# Side-chain swaps in a nanobody against a bacterial protein

The starting design is a nanobody modelled against helices, strands and loops of a bacterial pyridoxamine 5'-phosphate oxidase N-terminal domain-containing protein.

Target sequence: MSDEQASEADSADYEDVTDWWLDEESEEAMLAAQAECTFIWANKEGWPVGVIMSFIWRQGRFWLTASSQRARIAAVRRDPRVCIVVTSTGAAGVPQRQTVTYKGICRLHDDDETKVWFYPELAAALHDGEDMQRHFARFLDSPRRVILEVEPTQRISFDGTKQSTATAAWIEGSR

Starting nanobody: QVQLQESGGGLVQPGGSLRLSCAASGTIDSIDFMGWYRQAPGKERELVASILGDGSTDYAESVEGRFTISRDNVKNTLYLQMNSLKPEDTAMYYCRDFDDSSWGQGTQVTVSS

Structure prediction before any mutation:
């Protein structure tokens, strides 16, 4: 019995909410529209600690950045296992009440090859206008800045629109 | 997570000056990347000035030469000196620690005759 089977059994045991999972197309749309997530790591004492971070979703991975002096960077060097939560709150053009929780493995980058594409893409994701994007990209470009790549290994999702639609249909059918 | 509180906004005539302050609390010895944003009604927040941990600074083209960002590491305070103010500088001004997506509550700057 693998951890994957145990995890699926745990999900199936909770109120049978598998009908409300986010389909792949809706998940991709939410991740493309949203710019911030909760990034969660384990500190030295093993407690989960989290902050809000900006991200790019690209080719099935999360890409984020922080100064190498931040505690989260020392933490992921110690233990690369992280958790990321993304919701539809504040994301334009996607249905509300969607969320996905990811377990993932974090890898750090500080090379110019990664920086040359990441900083402009992040600036374009967060800001309109060429001048603003250039200013923001220059702001990011520092020797102390590292880039975080998170490969998702497990997900749990929820689509509140499916729950609301099913509730409305149930109410109509009960008349 | 770093907590931020802005002050120093107000009403000023065109051509006038204001100095904004942002008091930071929490763990700040490792805070490198702070900036000032502004937001006019109906617009997104714009990064207007930034300072890195090594003291280097950068500015939006619209404010370069008029605004000066600085930081006092002993007081854990970020400053924005705004000179030669124009009506288009009217906005709510926020300081931000980007790495924590931390924002202050904002301080209003209004430039009008």
């Amino acid at each position: 019995m693998s951890d994957e089977q145990a995890s699926e059994a745990d999900s199936a045991d909770y109120e049978d909410v598998t009908d409300w999972w986010l389909d792949e197309e809706s998940e991709e749309a939410m991740l493309a529209a949203q710019a911030e997530c909760t990034f969660i790591w384990a500190n030295k004492e093993g407690w989960p600690v989290g902050v809000i971070m900006s991200f790019i979703w690209r080719q099935g991975r999360f890409w984020l950045t922080a100064s190498s002096q931040r505690a989260r960077i020392a933490a992921v060097r110690r233990d690369p296992r992280v958790c990321i939560v993304v919701t539809s709150t504040g994301a334009a053009g996607v249905p509300q009440r969607q969320t996905v929780t990811y377990k993932g493995i974090c890898r750090l980058h500080d090379d110019d090859e990664t920086k040359v594409w990441f900083y402009p893409e992040l600036a374009a994701a967060l800001h309109d206008g060429e001048d603003m994007q250039r200013h923001f990209a220059r702001f990011l470009d520092s020797p102390r800045r590292v880039i975080l790549e998170v490969e998702p290994t497990q997900r749990i999702s929820f689509d509140g629109t499916k729950q609301s639609t099913a509730t409305a249909a149930w109410i109509e059918g009960s008349r | 997570q770093v907590q931020l509180q802005e002050s120093g906004g107000g009403l000023v005539q065109p051509g006038g000056s204001l100095r904004l302050s942002c008091a930071a609390s929490g763990t700040i010895d490792s805070i490198d990347f702070m900036g000032w944003y502004r937001q006019a009604p109906g617009k997104e927040r714009e990064l207007v000035a930034s300072i890195l941990g090594d003291g280097s600074t950068d500015y939006a083209e619209s404010v370069e030469g008029r605004f000066t960002i600085s930081r006092d590491n002993v007081k854990n305070t970020l400053y924005l000196q705004m000179n030669s103010l124009k009506p288009e500088d009217t906005a709510m001004y926020y300081c931000r620690d980007f790495d924590d997506s931390s924002w202050g509550q904002g301080t209003q700057v209004t430039v009008s005759s």

Numbering is sequential along each chain. The nanobody's CDR3 loop sets Phe98 among the target's Leu126, Phe136, Phe139 and Leu140, while its Asp97, Asp99 and Asp100 face target arginines. Binder Phe33, Leu47 and Leu52 also rest on the target's Phe139.

All structures and effects come from comparing predicted interfaces, not from measurement. Each trial modifies the parent, meaning the best design so far, and is judged against it.

## Trial 1: phenylalanine in place of Thr57

The variant ranks about level with the parent, which stays. Neither side chain at this CDR2 position touches the target consistently, so the ring appears to add little.

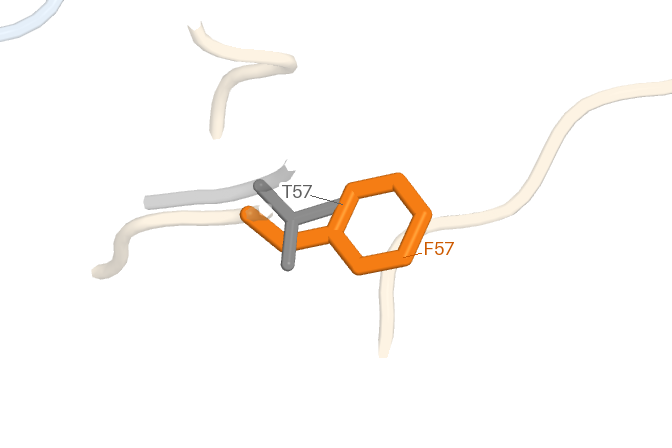
Phenylalanine in place of Thr57, with the old side chain gray and the new orange; target residues, blue in close-ups, are too distant to draw. Only one of the repeated predictions is pictured each time, with dashes for its possible hydrogen bonds; only those that persist from model to model count as bonds in the text.

## Trial 2: glutamate in place of Tyr59, tyrosine in place of Phe98, isoleucine in place of Ser101

This combination ranks worse and is dropped. Tyr98 keeps the target's Phe136 and Phe139 but loses Ser54, Thr65, Leu126 and Leu140, perhaps because its hydroxyl suits a greasy pocket poorly. Ile101 trades a hydrogen bond to target Glu36 for backbone pairing with Ile52, and position 59 remains marginal. No single swap can be blamed.

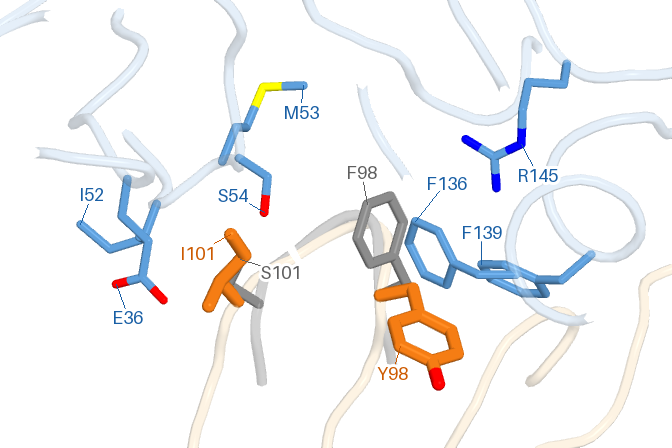
Tyrosine in place of Phe98 and isoleucine in place of Ser101, with target Glu36, Ile52, Phe136 and Phe139.

## Trial 3: alanine in place of Ser101

Predicted binding is essentially unchanged, and serine stays. Alanine cannot hydrogen-bond to the target's Glu36 but nestles against it, Ile52 and Met53, and pairs with the Ile52 backbone. These contacts may offset the lost hydroxyl.

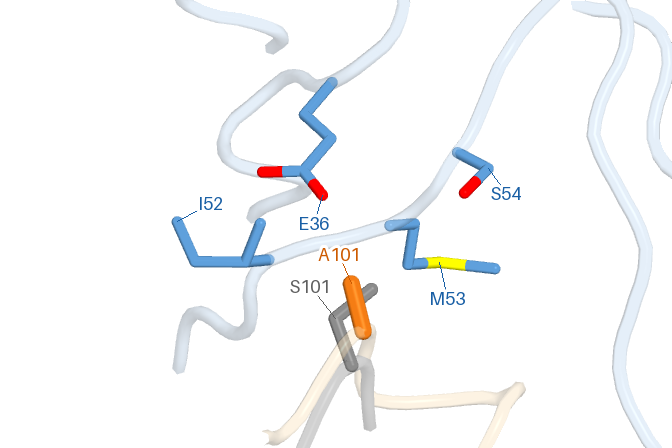
Alanine in place of Ser101, with target Glu36, Ile52 and Met53.

## Trial 4: arginine in place of Gly53

The ranking holds steady, so the parent remains. Glycine in CDR2 only grazes the target's Arg144. Arginine brings a like charge near it, and binder Asp32 loses its salt bridge there, at no evident net cost.

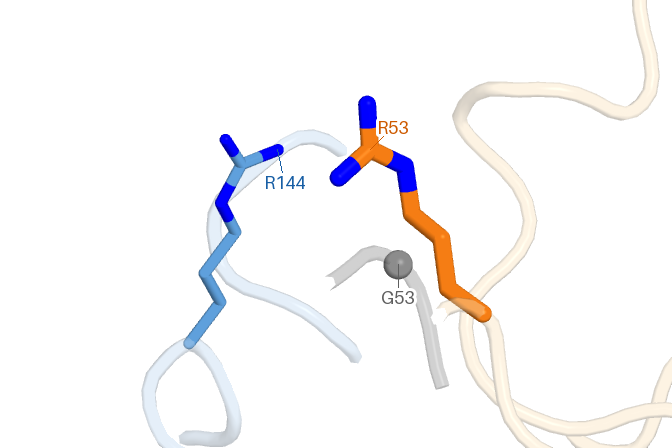
Arginine in place of Gly53, with target Arg144.

## Trial 5: threonine in place of Phe33, histidine in place of Arg96, glutamate in place of Asp99

The result is a far poorer predicted binder, with no reliable placement, and is discarded. In the parent, Phe33 leans on target Phe139, Arg96 pairs with Glu36, and Asp99 bridges Arg70 and Arg145 while hydrogen-bonding to the Ser67 backbone. Glutamate's extra length could upset that network, but the swaps cannot be separated.

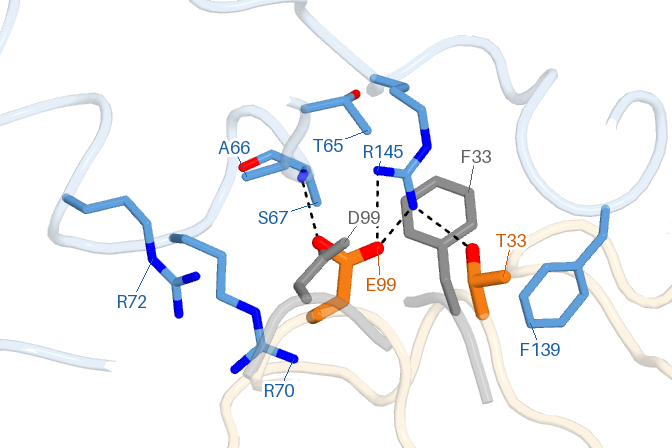
Glutamate in place of Asp99 and threonine in place of Phe33, with target Ser67, Arg70, Phe139 and Arg145.

## Trial 6: arginine in place of Asp100

This swap ranks far worse and is rejected. The parent's aspartate forms salt bridges with the target's Arg70 and Arg72, whereas the variant has no dependable pose. Repulsion from those arginines is a likely cause.

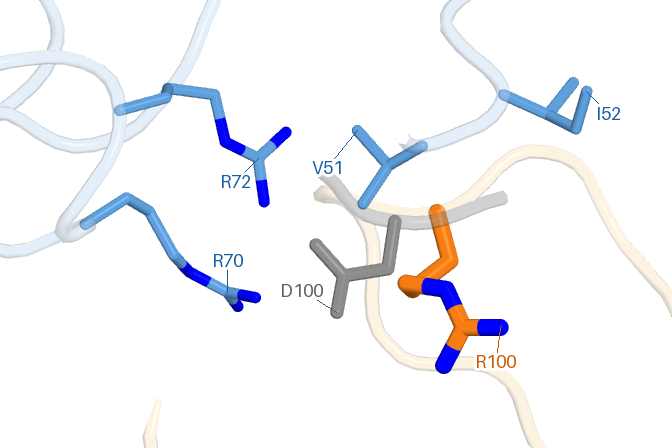
Arginine in place of Asp100, laid onto the parent's pose, with target Arg70 and Arg72.

## Trial 7: arginine in place of Ser101

Arginine gives a poorer predicted binder and is not kept. It upgrades serine's hydrogen bond with target Glu36 to a salt bridge, yet binder Phe98 loses touch with target Ser54. The long side chain may crowd CDR3, outweighing the charge match.

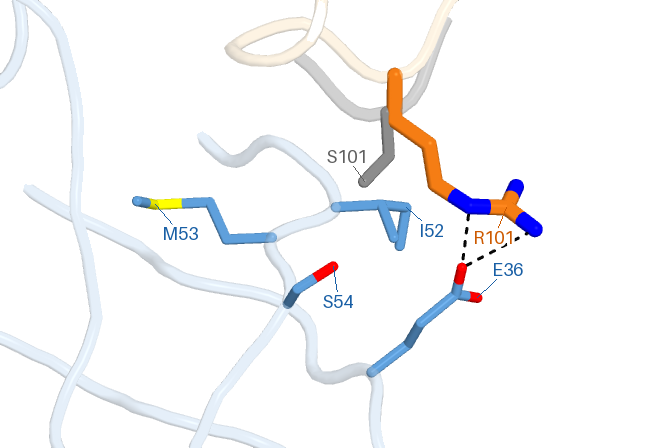
Arginine in place of Ser101, with target Glu36, Ile52 and Ser54.

## Trial 8: threonine in place of Asp54

The variant ranks no differently, leaving the parent in place. This CDR2 aspartate merely brushes the target's Arg144 and threonine makes no lasting contact, so the charge seems dispensable.

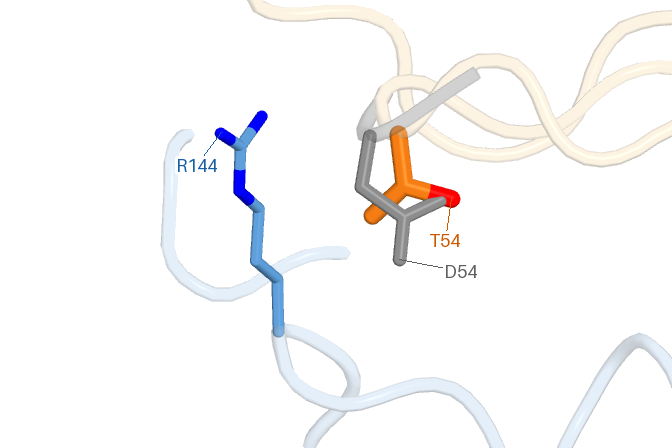
Threonine in place of Asp54, with target Arg144.

## Trial 9: glycine in place of Ser101

Glycine ranks worse, and serine is retained. The hydrogen bond to target Glu36 disappears and contact with Ile52 fades. Since alanine is tolerated, lost packing or a looser backbone is a likelier cause than the missing hydroxyl.

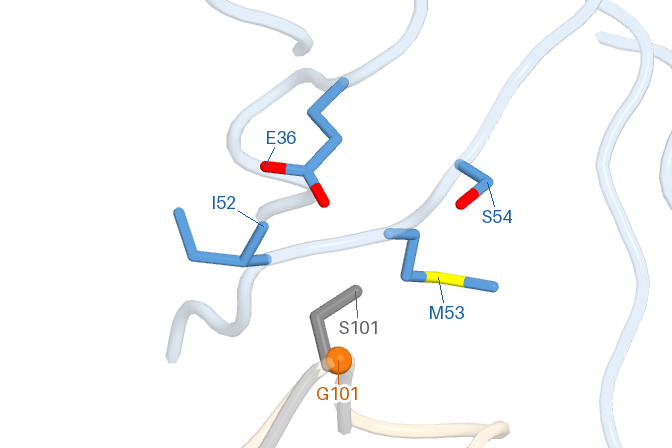
Glycine in place of Ser101, with target Glu36 and Ile52.

## Trial 10: glycine in place of Phe98

The variant is a much poorer predicted binder and is set aside. Without the ring that fills the space among the target's Leu126, Phe136, Phe139 and Leu140, no convincing complex emerges. Phe98 probably serves as a hydrophobic anchor.

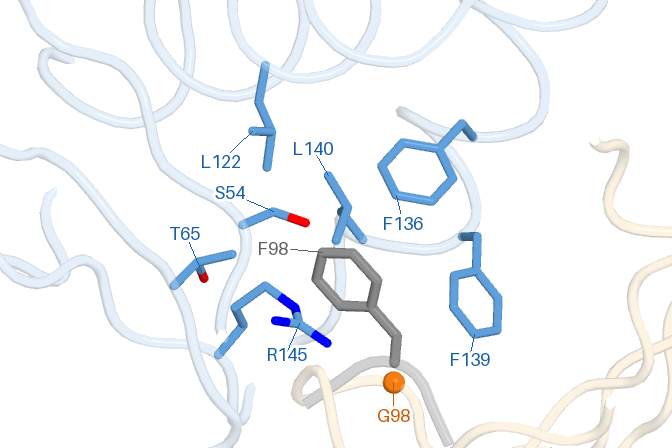
Glycine in place of Phe98, with target Phe136, Phe139 and Leu140.

## Trial 11: tyrosine in place of Ile31, alanine in place of Phe98, tyrosine in place of Asp100

Together these rank far worse, and none is adopted. The pose becomes uncertain. Ile31 in CDR1 hardly reaches target Arg70, but the other swaps remove the anchoring ring and an acid facing Arg70 and Arg72; either loss might suffice.

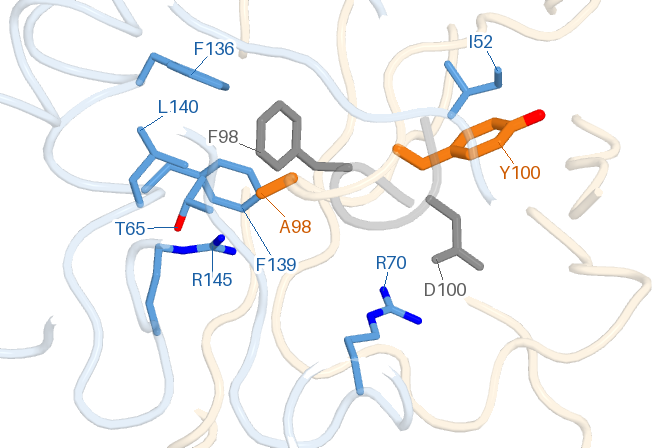
Alanine in place of Phe98 and tyrosine in place of Asp100, with target Arg70, Phe136 and Phe139.

## Trial 12: phenylalanine in place of Asp58

This variant is a better predicted binder and becomes the parent. The CDR2 aspartate touches target His135 and forms a salt bridge with Arg138, whereas the ring lies across Met132, His135 and Phe139. Covering this largely nonpolar helix face appears to be worth more than the charge pair.

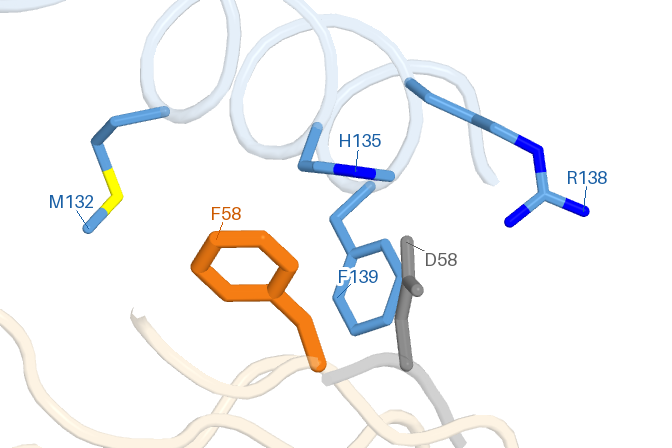
Phenylalanine in place of Asp58, with target Met132, His135, Arg138 and Phe139.

## Trial 13: leucine in place of Phe33

Leucine ranks better and is carried forward with Phe58. It keeps the ring's contacts with target Phe136 and Phe139 but not Leu140, while neighboring binder Asp32 gains a salt bridge to target Arg145. A smaller hydrophobic side chain may let CDR1 settle more comfortably.

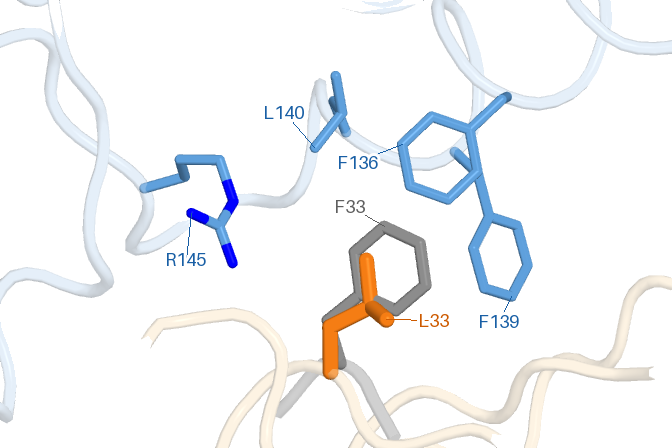
Leucine in place of Phe33, with target Phe136, Phe139, Leu140 and Arg145.

## Trial 14: phenylalanine in place of Thr57

On the current parent, this swap ranks far worse and is dropped. Threonine skims target Phe139, the ring finds no stable partner, and binder Leu33 and Leu47 both lose target Phe136. The same swap is neutral in trial 1, so its cost seems to depend on Phe58, Leu33 or both, perhaps through crowding.

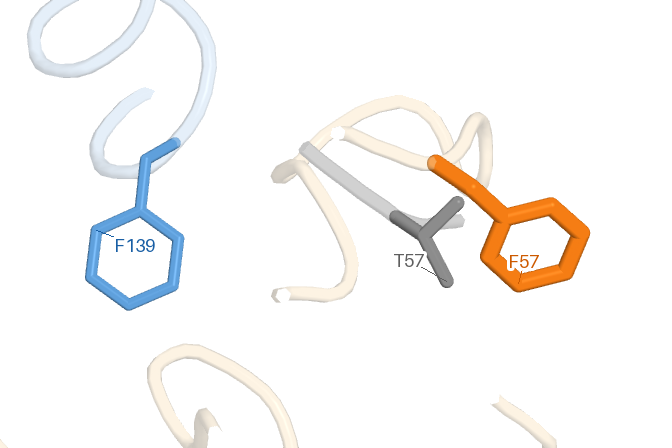
Phenylalanine in place of Thr57, with target Phe139.

## Trial 15: glutamate in place of Leu33, serine in place of Thr57, serine in place of Phe98

A far poorer predicted binder results, without a trustworthy pose, and the parent stands. Position 57 is peripheral, but Leu33 and Phe98 both meet the hydrophobic patch around target Phe136. Polar replacements probably suit it badly, though their separate effects are unknown.

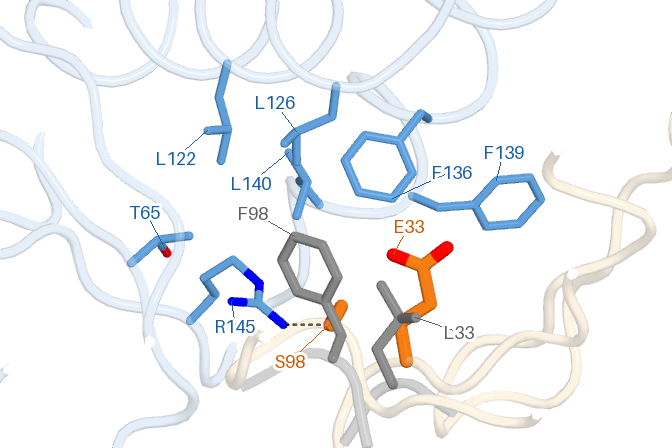
Serine in place of Phe98 and glutamate in place of Leu33, with target Leu126, Phe136, Phe139 and Leu140.

## Trial 16: aspartate in place of Ser50, arginine in place of Leu52, threonine in place of Ser101

The combination ranks better and becomes the parent. In CDR2, Asp50 adds a hydrogen bond to target His135 and Arg52 adds one to the Phe139 backbone, both preserving their predecessors' packing. Thr101 keeps the backbone pairing with target Ile52 that serine has in the parent, but packs less. The new bonds may explain the gain, although no swap is isolated.

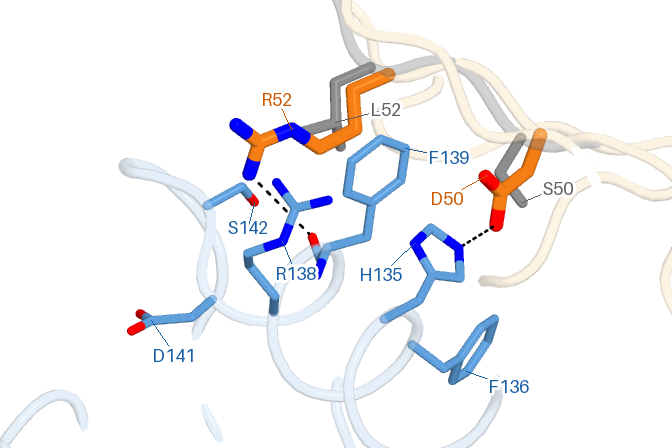
Arginine in place of Leu52 and aspartate in place of Ser50, with target His135, Phe139 and Ser142.

## Trial 17: tyrosine in place of Asp50

Tyrosine makes a poorer predicted binder, so aspartate stays. The ring adds contact with target Phe136 but gives up the hydrogen bond to His135, suggesting that a small polar partner fits here better than extra bulk.

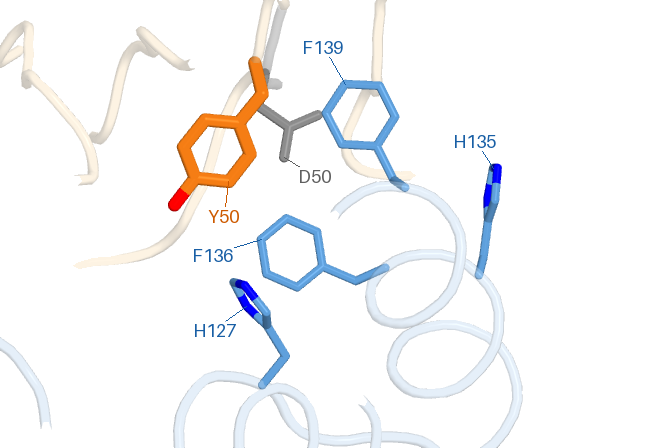
Tyrosine in place of Asp50, with target His135, Phe136 and Phe139.

## The final design and what the predictions favor

The best design comes from trial 16. It carries Leu33, Asp50, Arg52, Phe58 and Thr101, ranks far better than the start and has a confidently predicted interface.

Final nanobody: QVQLQESGGGLVQPGGSLRLSCAASGTIDSIDLMGWYRQAPGKERELVADIRGDGSTFYAESVEGRFTISRDNVKNTLYLQMNSLKPEDTAMYYCRDFDDTSWGQGTQVTVSS

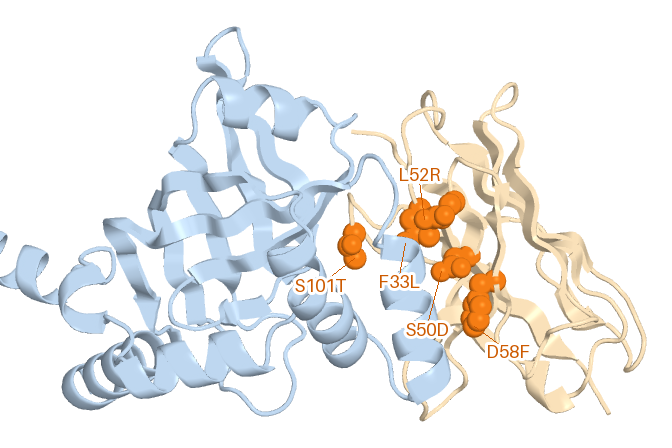
The final complex, with the target pale blue, the binder pale orange and side chains that differ from the start as orange spheres.

The predictions favor hydrophobic cover for the target's helices: binder Phe98 among Leu122, Leu126, Phe136 and Leu140, with binder Leu33, Leu47 and Phe58 over the adjoining surface from Met132 to Phe139. Beside this patch, they favor polar partners for target His135 and the Phe139 backbone, supplied by Asp50 and Arg52, although these enter only as part of a combination.

The target's Arg70 and Arg145 appear to call for acids, provided by binder Asp32, Asp97 and Asp99. Binder Asp100 ends up against target Val51 without its early salt bridges, but remains the best-ranked choice tried there. Position 101 suits a small side chain that allows backbone pairing with target Ile52.

The predictions argue against removing the ring at binder position 98, reversing the charge at 100, using glycine or arginine at 101, placing tyrosine at 50, and adding phenylalanine at 57 once Phe58 and Leu33 are present.